The target was late competence development protein ComFB from Bacillota.

Target sequence: MIKNYMEILVDEVFNELKGSNEICKDIVCKHDIKAIALNNLPPVYFKYNSTDGEKKAFLLDRQRRISVLAKVAEAADLVCSSCTKNSK

Starting minibinder sequence: SRARAEEFRKSMEVFIAAFSKPGYEGLVRDMEEALRRGMEVVRREGDLEKALQETRRALLAKFRKHDHLNGGEKRLAIVFLSYLQEDIEDLQ

A model of the two together, with the target as the first chain:
Amino acid sequence: MIKNYMEILVDEVFNELKGSNEICKDIVCKHDIKAIALNNLPPVYFKYNSTDGEKKAFLLDRQRRISVLAKVAEAADLVCSSCTKNSK
Amino acid sequence: SRARAEEFRKSMEVFIAAFSKPGYEGLVRDMEEALRRGMEVVRREGDLEKALQETRRALLAKFRKHDHLNGGEKRLAIVFLSYLQEDIEDLQ
């Protein structure tokens, strides 16, 4: 089955971010954060003959990970600010 | 190595770009200064570990003083600083 590798990268990056304070961790917020981030990132599909090395290189590219991290962090702020407006 | 130093430069440039928006000019300038100083340590002393340690220390100091960062920006900074720490540990 063909898959969007940006989804895999966003999931990995989200897990990195949720280890920090101030990120909403419930399943609805996680869903919405990923949806917003993915809608603001280009999809990436590999052709049938693409190697596992090419797929790993995509996932491990430091510069791409930082760019994706920025998009996921922006999405988290949008979703989490909606969840936390009722502070004491 | 030169490849690791170039990866450091590129990673810093992408990180700085994430803050390149109105109202962040002072922070961006400080981060560019930190990168410039780190790259000078690499160029003149050939010591990437020292460059990473000084850059990480400088960034941490700047982020502690910047009280208007939103939660997403703070999270981004925390993760990026952890990437620098991982790179430092790999060189030790």
């Amino acid at each position: 089955m063909i898959k969007n590798y940006m989804e895999i990268l966003v999931d990995e990056v989200f897990n990195e971010l949720k280890g920090s304070n101030e990120i909403c961790k419930d399943i609805v917020c996680k869903h919405d954060i990923k949806a917003i981030a993915l809608n603001n990132l280009p999809p990436v599909y590999f052709k049938y003959n693409s190697t596992d090395g090419e797929k790993k290189a995509f996932l491990l590219d430091r510069q791409r990970r930082i760019s994706v991290l920025a998009k996921v962090a922006e999405a988290a702020d949008l979703v989490c600010s909606s969840c936390t407006k009722n502070s004491k | 190595s030169r490849a690791r130093a170039e990866e450091f430069r590129k990673s810093m440039e992408v990180f700085i770009a994430a803050f390149s928006k109105p109202g962040y000019e002072g922070l961006v300038r400080d981060m560019e200064e930190a990168l410039r100083r780190g790259m000078e340590v690499v160029r003149r002393e050939g010591d990437l570990e020292k460059a990473l340690q000084e850059t990480r220390r400088a960034l941490l100091a700047k982020f502690r003083k910047h009280d208007h960062l939103n939660g997403g920006e703070k999270r981004l900074a925390i993760v990026f600083l952890s990437y620098l720490q991982e790179d430092i540990e790999d060189l030790q």

All structures and binding effects described here were predicted by computer rather than measured.

## Mutant 1: Ile78Lys

The Ile78Lys form of the binder was predicted to grip the target about as tightly as the starting design. Ile78, on the binder's helix 4, only grazed target Ser20, and the lysine did little more, brushing Ser20 and Glu22. Neither side chain seemed engaged enough to matter, and the starting design remained the running best.

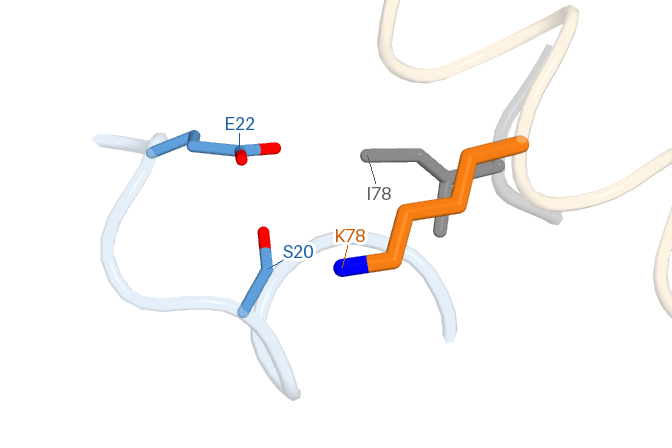
Ile78Lys, with the old side chain in gray, the new one in orange, and target Ser20 and Glu22 in blue. The close-ups each come from a single predicted structure, whose polar contacts are dashed; the text counts only contacts that most of the models share.

## Mutant 2: Arg75Ala

The modelled complex between the target and the Arg75Ala variant bound less tightly than the running best. Arg75, on helix 4, had hydrogen-bonded to the backbone of target Glu22 and rested against Glu22 and Ile23, whereas alanine only skimmed Leu17 and Ser20. Binder Phe15 and Phe19 found new contacts, but these apparently did not make up for the missing arginine and further losses at target Gln63 and Asp77. The mutation was dropped.

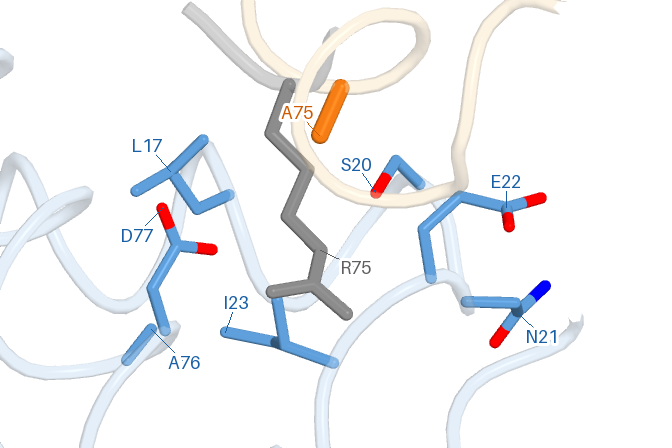
Arg75Ala, with nearby target residues including Leu17, Ser20, Glu22 and Ile23.

## Mutant 3: Ser11Asp/Ile78Lys

Together, Ser11Asp/Ile78Lys greatly improved predicted affinity for the target. Ser11, on helix 1, had hydrogen-bonded to target Gln63. Aspartate kept that bond, settled against Arg62 and Ile66, and formed a salt bridge with Arg62. Binder Arg75 also gained contact with target Ser20.

Lys78 made no lasting contact and had been neutral alone, so the gain probably came from placing a negative charge beside the target's arginine. The double mutant became the running best.

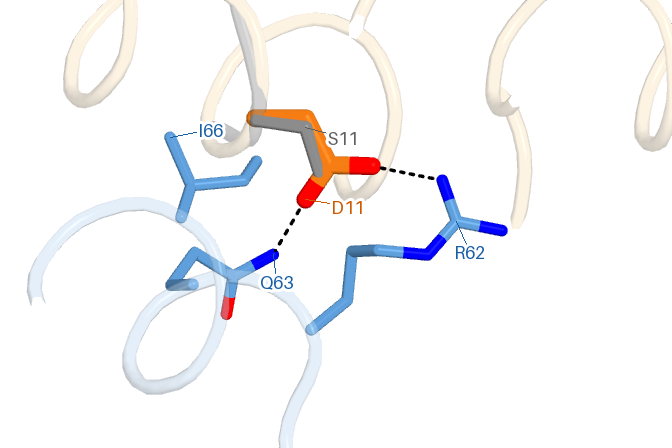
Ser11Asp, with target Arg62, Gln63 and Ile66.

## Mutant 4: Gly72Arg

Gly72Arg, within the binder's helix 4, was predicted to disfavor binding. Glycine had lightly touched target Ala73 and Asp77, and arginine formed a salt bridge with Asp77. However, the binder shifted: its Phe15 and Phe19 gained hydrophobic contacts, while Glu7, Lys10 and Asp11 lost interactions with target Gln63. The new charge pair seems to have cost more than it brought, and Gly72 stayed.

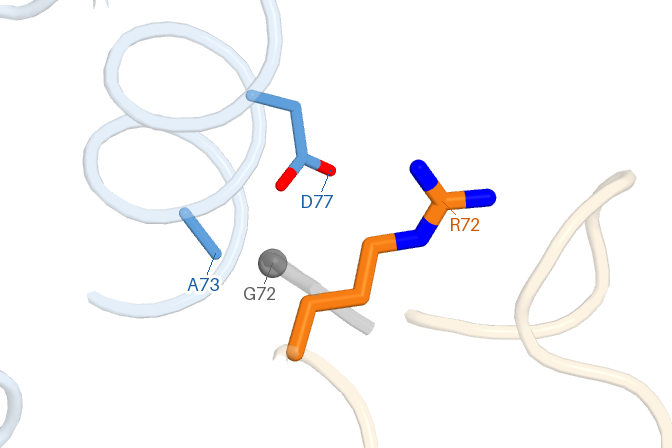
Gly72Arg, with target Ala73 and Asp77.

## Mutant 5: Asp11Ile

The Asp11Ile form was computed to hold the target far less tightly than the running best. Isoleucine could provide neither the salt bridge to target Arg62 nor the hydrogen bond to Gln63. That is a likely explanation, although the mutant could not be placed reliably on the target and its contacts remained unknown. Asp11 was kept.

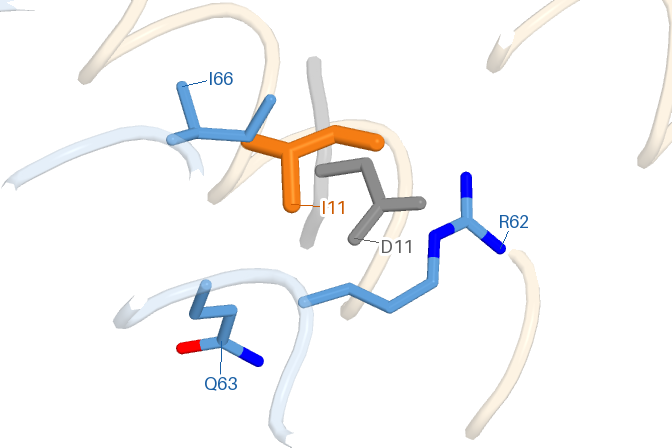
Asp11Ile, with target Arg62, Gln63 and Ile66.

## Mutant 6: Leu76Arg

The complex with the Leu76Arg variant was predicted to be much weaker than the running best. Leu76, on helix 4, had lain against target Leu69 and Ala70. Arginine reached these and Ala73 too, while binder Asn70 lost touch with target Asp77. Pressing a charge onto a nonpolar patch strips it of water without supplying a partner, which probably explains the penalty. The arginine was not retained.

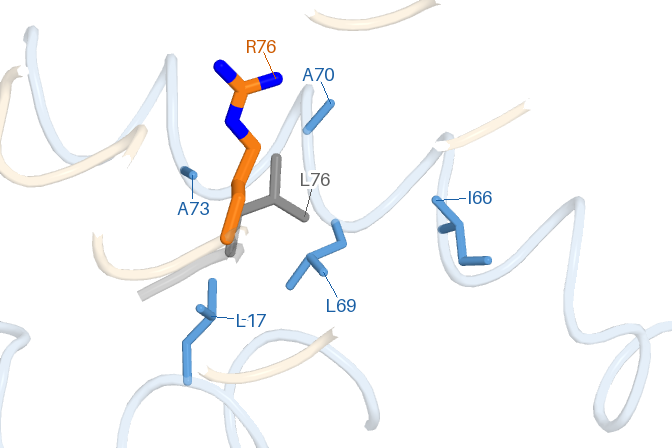
Leu76Arg, with target Leu17, Ile66, Leu69, Ala70 and Ala73.

## Mutant 7: Val79Tyr

Val79Tyr sharply weakened the computed affinity. Val79, on helix 4, had fitted against target Glu16 and Leu69. Tyrosine kept those neighbors, added Leu17, and hydrogen-bonded to the backbone of Glu16, Leu17 and Lys18. Meanwhile, binder Tyr83 lost its packing with target Glu16, as did binder Asn70 with target Asp77. The bulky ring may have crowded the surrounding interface, and valine stayed.

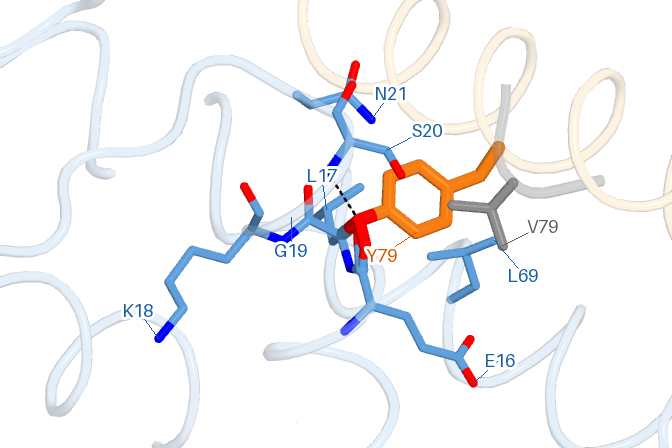
Val79Tyr, with the target stretch from Glu16 to Asn21 and Leu69.

## Mutant 8: Tyr83Ile

Tyr83Ile, further along helix 4, strongly disfavored binding in the model. The tyrosine had hydrogen-bonded to target Glu16 and spread across Glu16, Arg62, Ile66 and Leu69. Isoleucine managed only a glancing touch on Arg62. Shorter and lacking a hydroxyl, it apparently could not span this site, so the running best was unchanged.

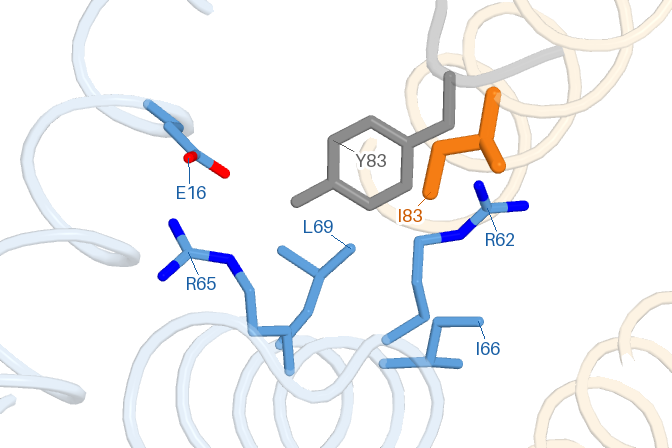
Tyr83Ile, with target Glu16, Arg62, Arg65, Ile66 and Leu69.

## Mutant 9: Ala18Thr

The Ala18Thr form was expected to grip the target far less tightly. Ala18, on helix 1, had only just reached target Ala70, and no dependable bound arrangement emerged for the mutant. Threonine's branched, polar side chain might not fit there, but the contacts did not explain so large a loss. Alanine remained.

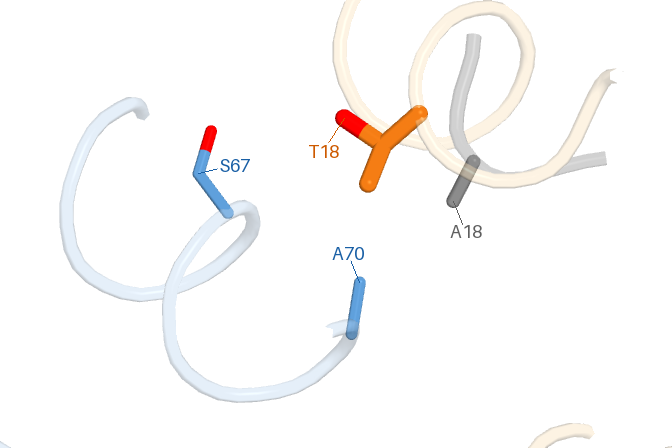
Ala18Thr, with target Ser67 and Ala70.

## Mutant 10: Leu76Met

The modelled complex with the Leu76Met variant bound more tightly than the running best. Methionine covered target Leu69 and Ala70, just as leucine had. Around it, the backbone of binder Gly72 gained a hydrogen bond to target Asp77, and binder Arg75 traded packing against target Ser20 and Glu22 for hydrogen bonds to the backbone of Lys18 and Asn21.

Methionine is more flexible than leucine and, unlike arginine, nonpolar, so it may have let helix 4 settle more comfortably. Leu76Met joined the running best.

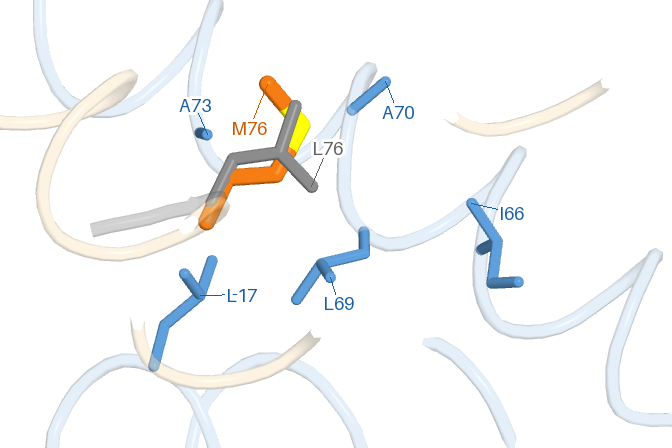
Leu76Met, with target Leu17, Ile66, Leu69, Ala70 and Ala73.

## Mutant 11: Asp11Tyr

Asp11Tyr greatly reduced predicted affinity. Tyrosine lay against target Arg62, Gln63 and Ile66, but without aspartate's salt bridge or hydrogen bond. Binder Glu7 also lost its hydrogen bond to Gln63, and binder Arg75 rearranged, giving up some backbone bonds and pairing with target Asp77. As with serine and isoleucine, the missing ingredient seemed to be negative charge. Asp11 stayed.

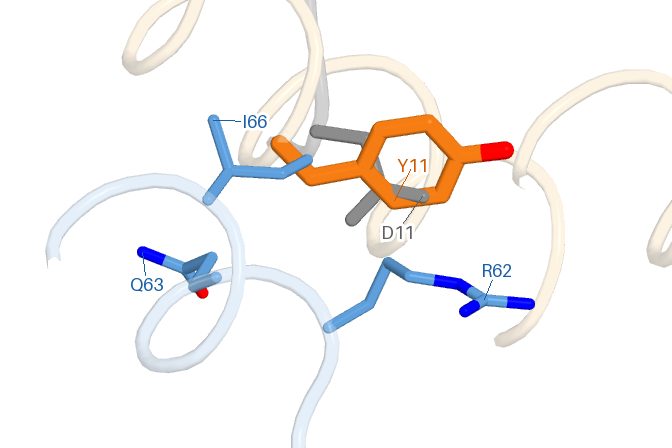
Asp11Tyr, with target Arg62, Gln63 and Ile66.

## Mutant 12: Tyr83Leu

Placing Tyr83Leu in the binding region was predicted to work heavily against binding. Leucine still met target Arg62 but lost Ile66 and Glu16, including the hydrogen bond. Binder Arg75 also let go of the target backbone at Leu17, Lys18 and Asn21. Alongside the isoleucine result, this suggested that hydrophobicity alone could not replace tyrosine's ring and hydroxyl. The mutation was set aside.

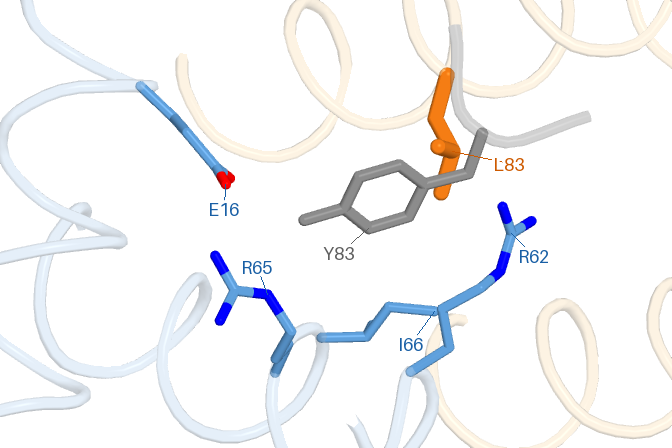
Tyr83Leu, with target Glu16, Arg62, Arg65 and Ile66.

## Mutant 13: Arg75Val/Asp87Val

The Arg75Val/Asp87Val form had a far weaker predicted grip on the target. On helix 4, Arg75 had hydrogen-bonded to the backbone of target Leu17, Lys18, Asn21 and Glu22, and Asp87 had formed a salt bridge with target Arg62. Valine side chains can do neither and tend to suit helices poorly. The mutant's position on the target was uncertain, and the loss could not be assigned to either mutation alone. Neither was carried forward.

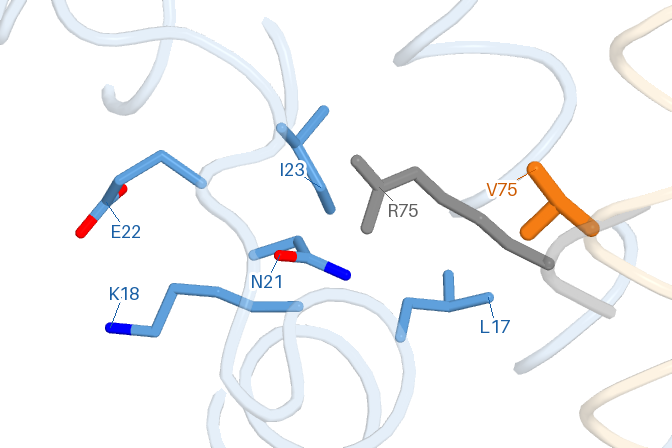
Arg75Val, with the variant laid onto the earlier design's pose beside target Leu17, Lys18, Asn21, Glu22 and Ile23.

## Mutant 14: Phe80His

The complex with the Phe80His variant was computed to be far looser than the running best. Phe80, on helix 4, had leaned on target Ile66, which histidine scarcely reached. Binder Arg75 again lost its bonds to the target backbone at Leu17, Lys18 and Asn21. A smaller, more polar ring was probably a poor match for the nonpolar isoleucine, and phenylalanine was kept.

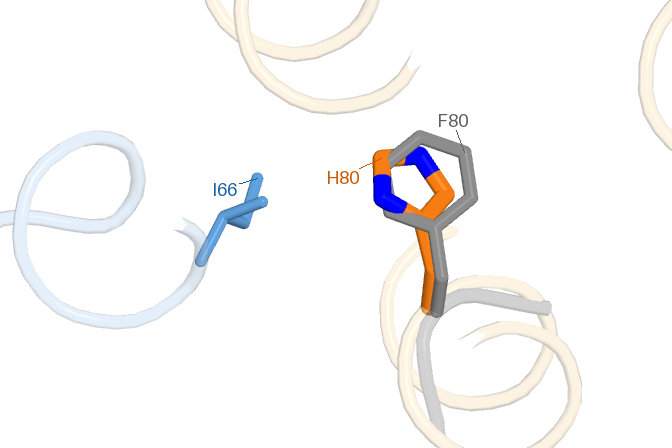
Phe80His, with target Ile66.

## Mutant 15: Arg75Ala

Made in the current running best, Arg75Ala improved predicted affinity. Alanine gave up the arginine's hydrogen bonds to the target backbone and its contact with Ile23, but stayed against Leu17. Binder Lys74 now met target Glu22, and binder Lys78 hydrogen-bonded to the backbone of target Ser20, although binder Glu73 came close to the similarly charged target Asp77.

The same mutation had been unfavorable in the starting design, which lacked Asp11, Met76 and Lys78. Perhaps Lys78 could now take over as the arginine made room, though no mutant isolated that effect. This variant became the running best.

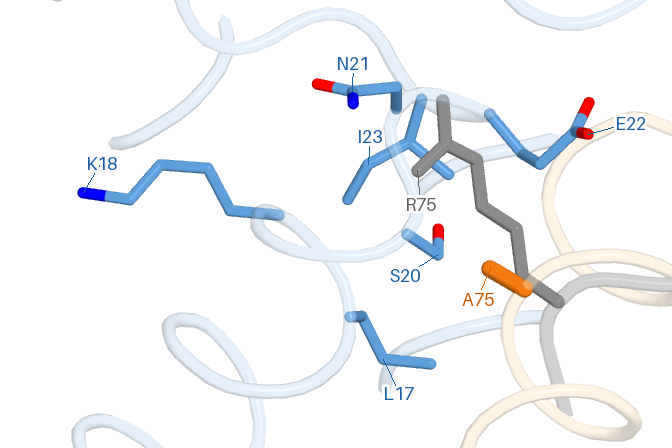
Arg75Ala, with target Leu17, Lys18, Ser20, Asn21, Glu22 and Ile23.

## Mutant 16: Asn70Ser

Asn70Ser, in a binder loop, had a roughly neutral influence on modelled binding. Asparagine had rested against target Asp77, and serine hydrogen-bonded to it instead, while binder Phe15 gained contact with target Ile66. The exchange of small polar residues appeared to be an even trade, so Asn70 stayed.

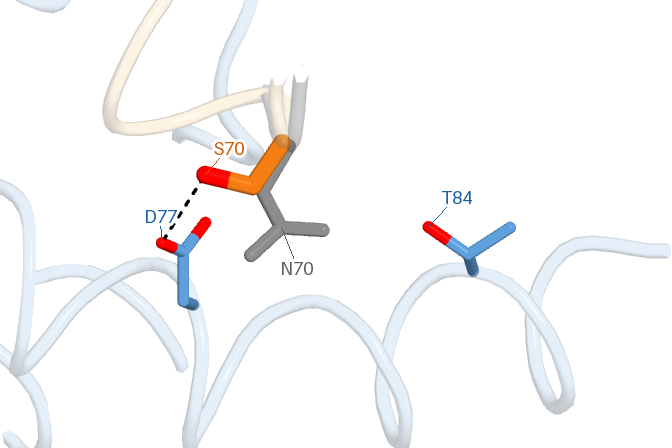
Asn70Ser, with target Asp77 and Thr84.

## The overall best

Mutant 15 was the best design, carrying Ser11Asp/Arg75Ala/Leu76Met/Ile78Lys. It was predicted to bind far better than the start, and its interface was modelled with confidence.

Final sequence: SRARAEEFRKDMEVFIAAFSKPGYEGLVRDMEEALRRGMEVVRREGDLEKALQETRRALLAKFRKHDHLNGGEKAMAKVFLSYLQEDIEDLQ

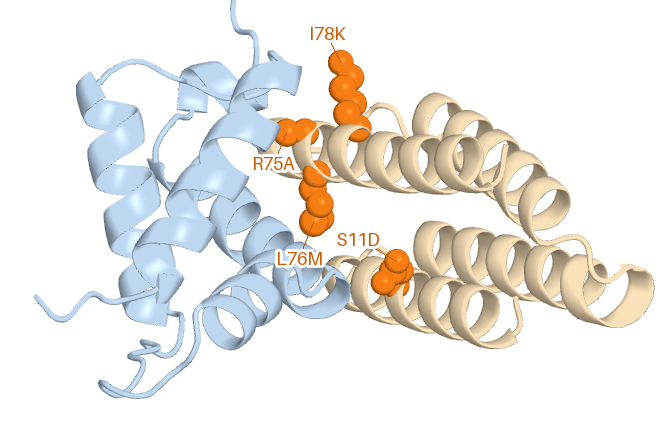
The whole final complex, with the target in pale blue, the binder in pale orange, and side chains that differ from the start as orange spheres.

## What ComFB wants from a binder

The predictions favored a binder that met target Arg62 and Gln63 with complementary polar groups. Binder Asp11 engaged both, and isoleucine or tyrosine there fared far worse. Binder Asp87 also paired with Arg62, and Glu7 with Gln63, though neither was tested alone.

On the binder's helix 4, the favored side chains covered the target's nonpolar surface at Leu17, Ile66, Leu69 and Ala70: flexible methionine at 76, compact valine at 79, phenylalanine at 80, and tyrosine at 83, which also hydrogen-bonded to target Glu16. Small residues were preferred at binder positions 18 and 72. Alanine was favored at 75 only in the later background, where binder Lys78 ended up in a salt bridge with target Glu22.

The predictions argued against a positive charge at binder position 76, a bulky ring at 79, a polar ring at 80, and shorter aliphatic side chains at 83. They also cautioned against adding a salt bridge or hydrogen bond at the expense of contacts elsewhere in the interface.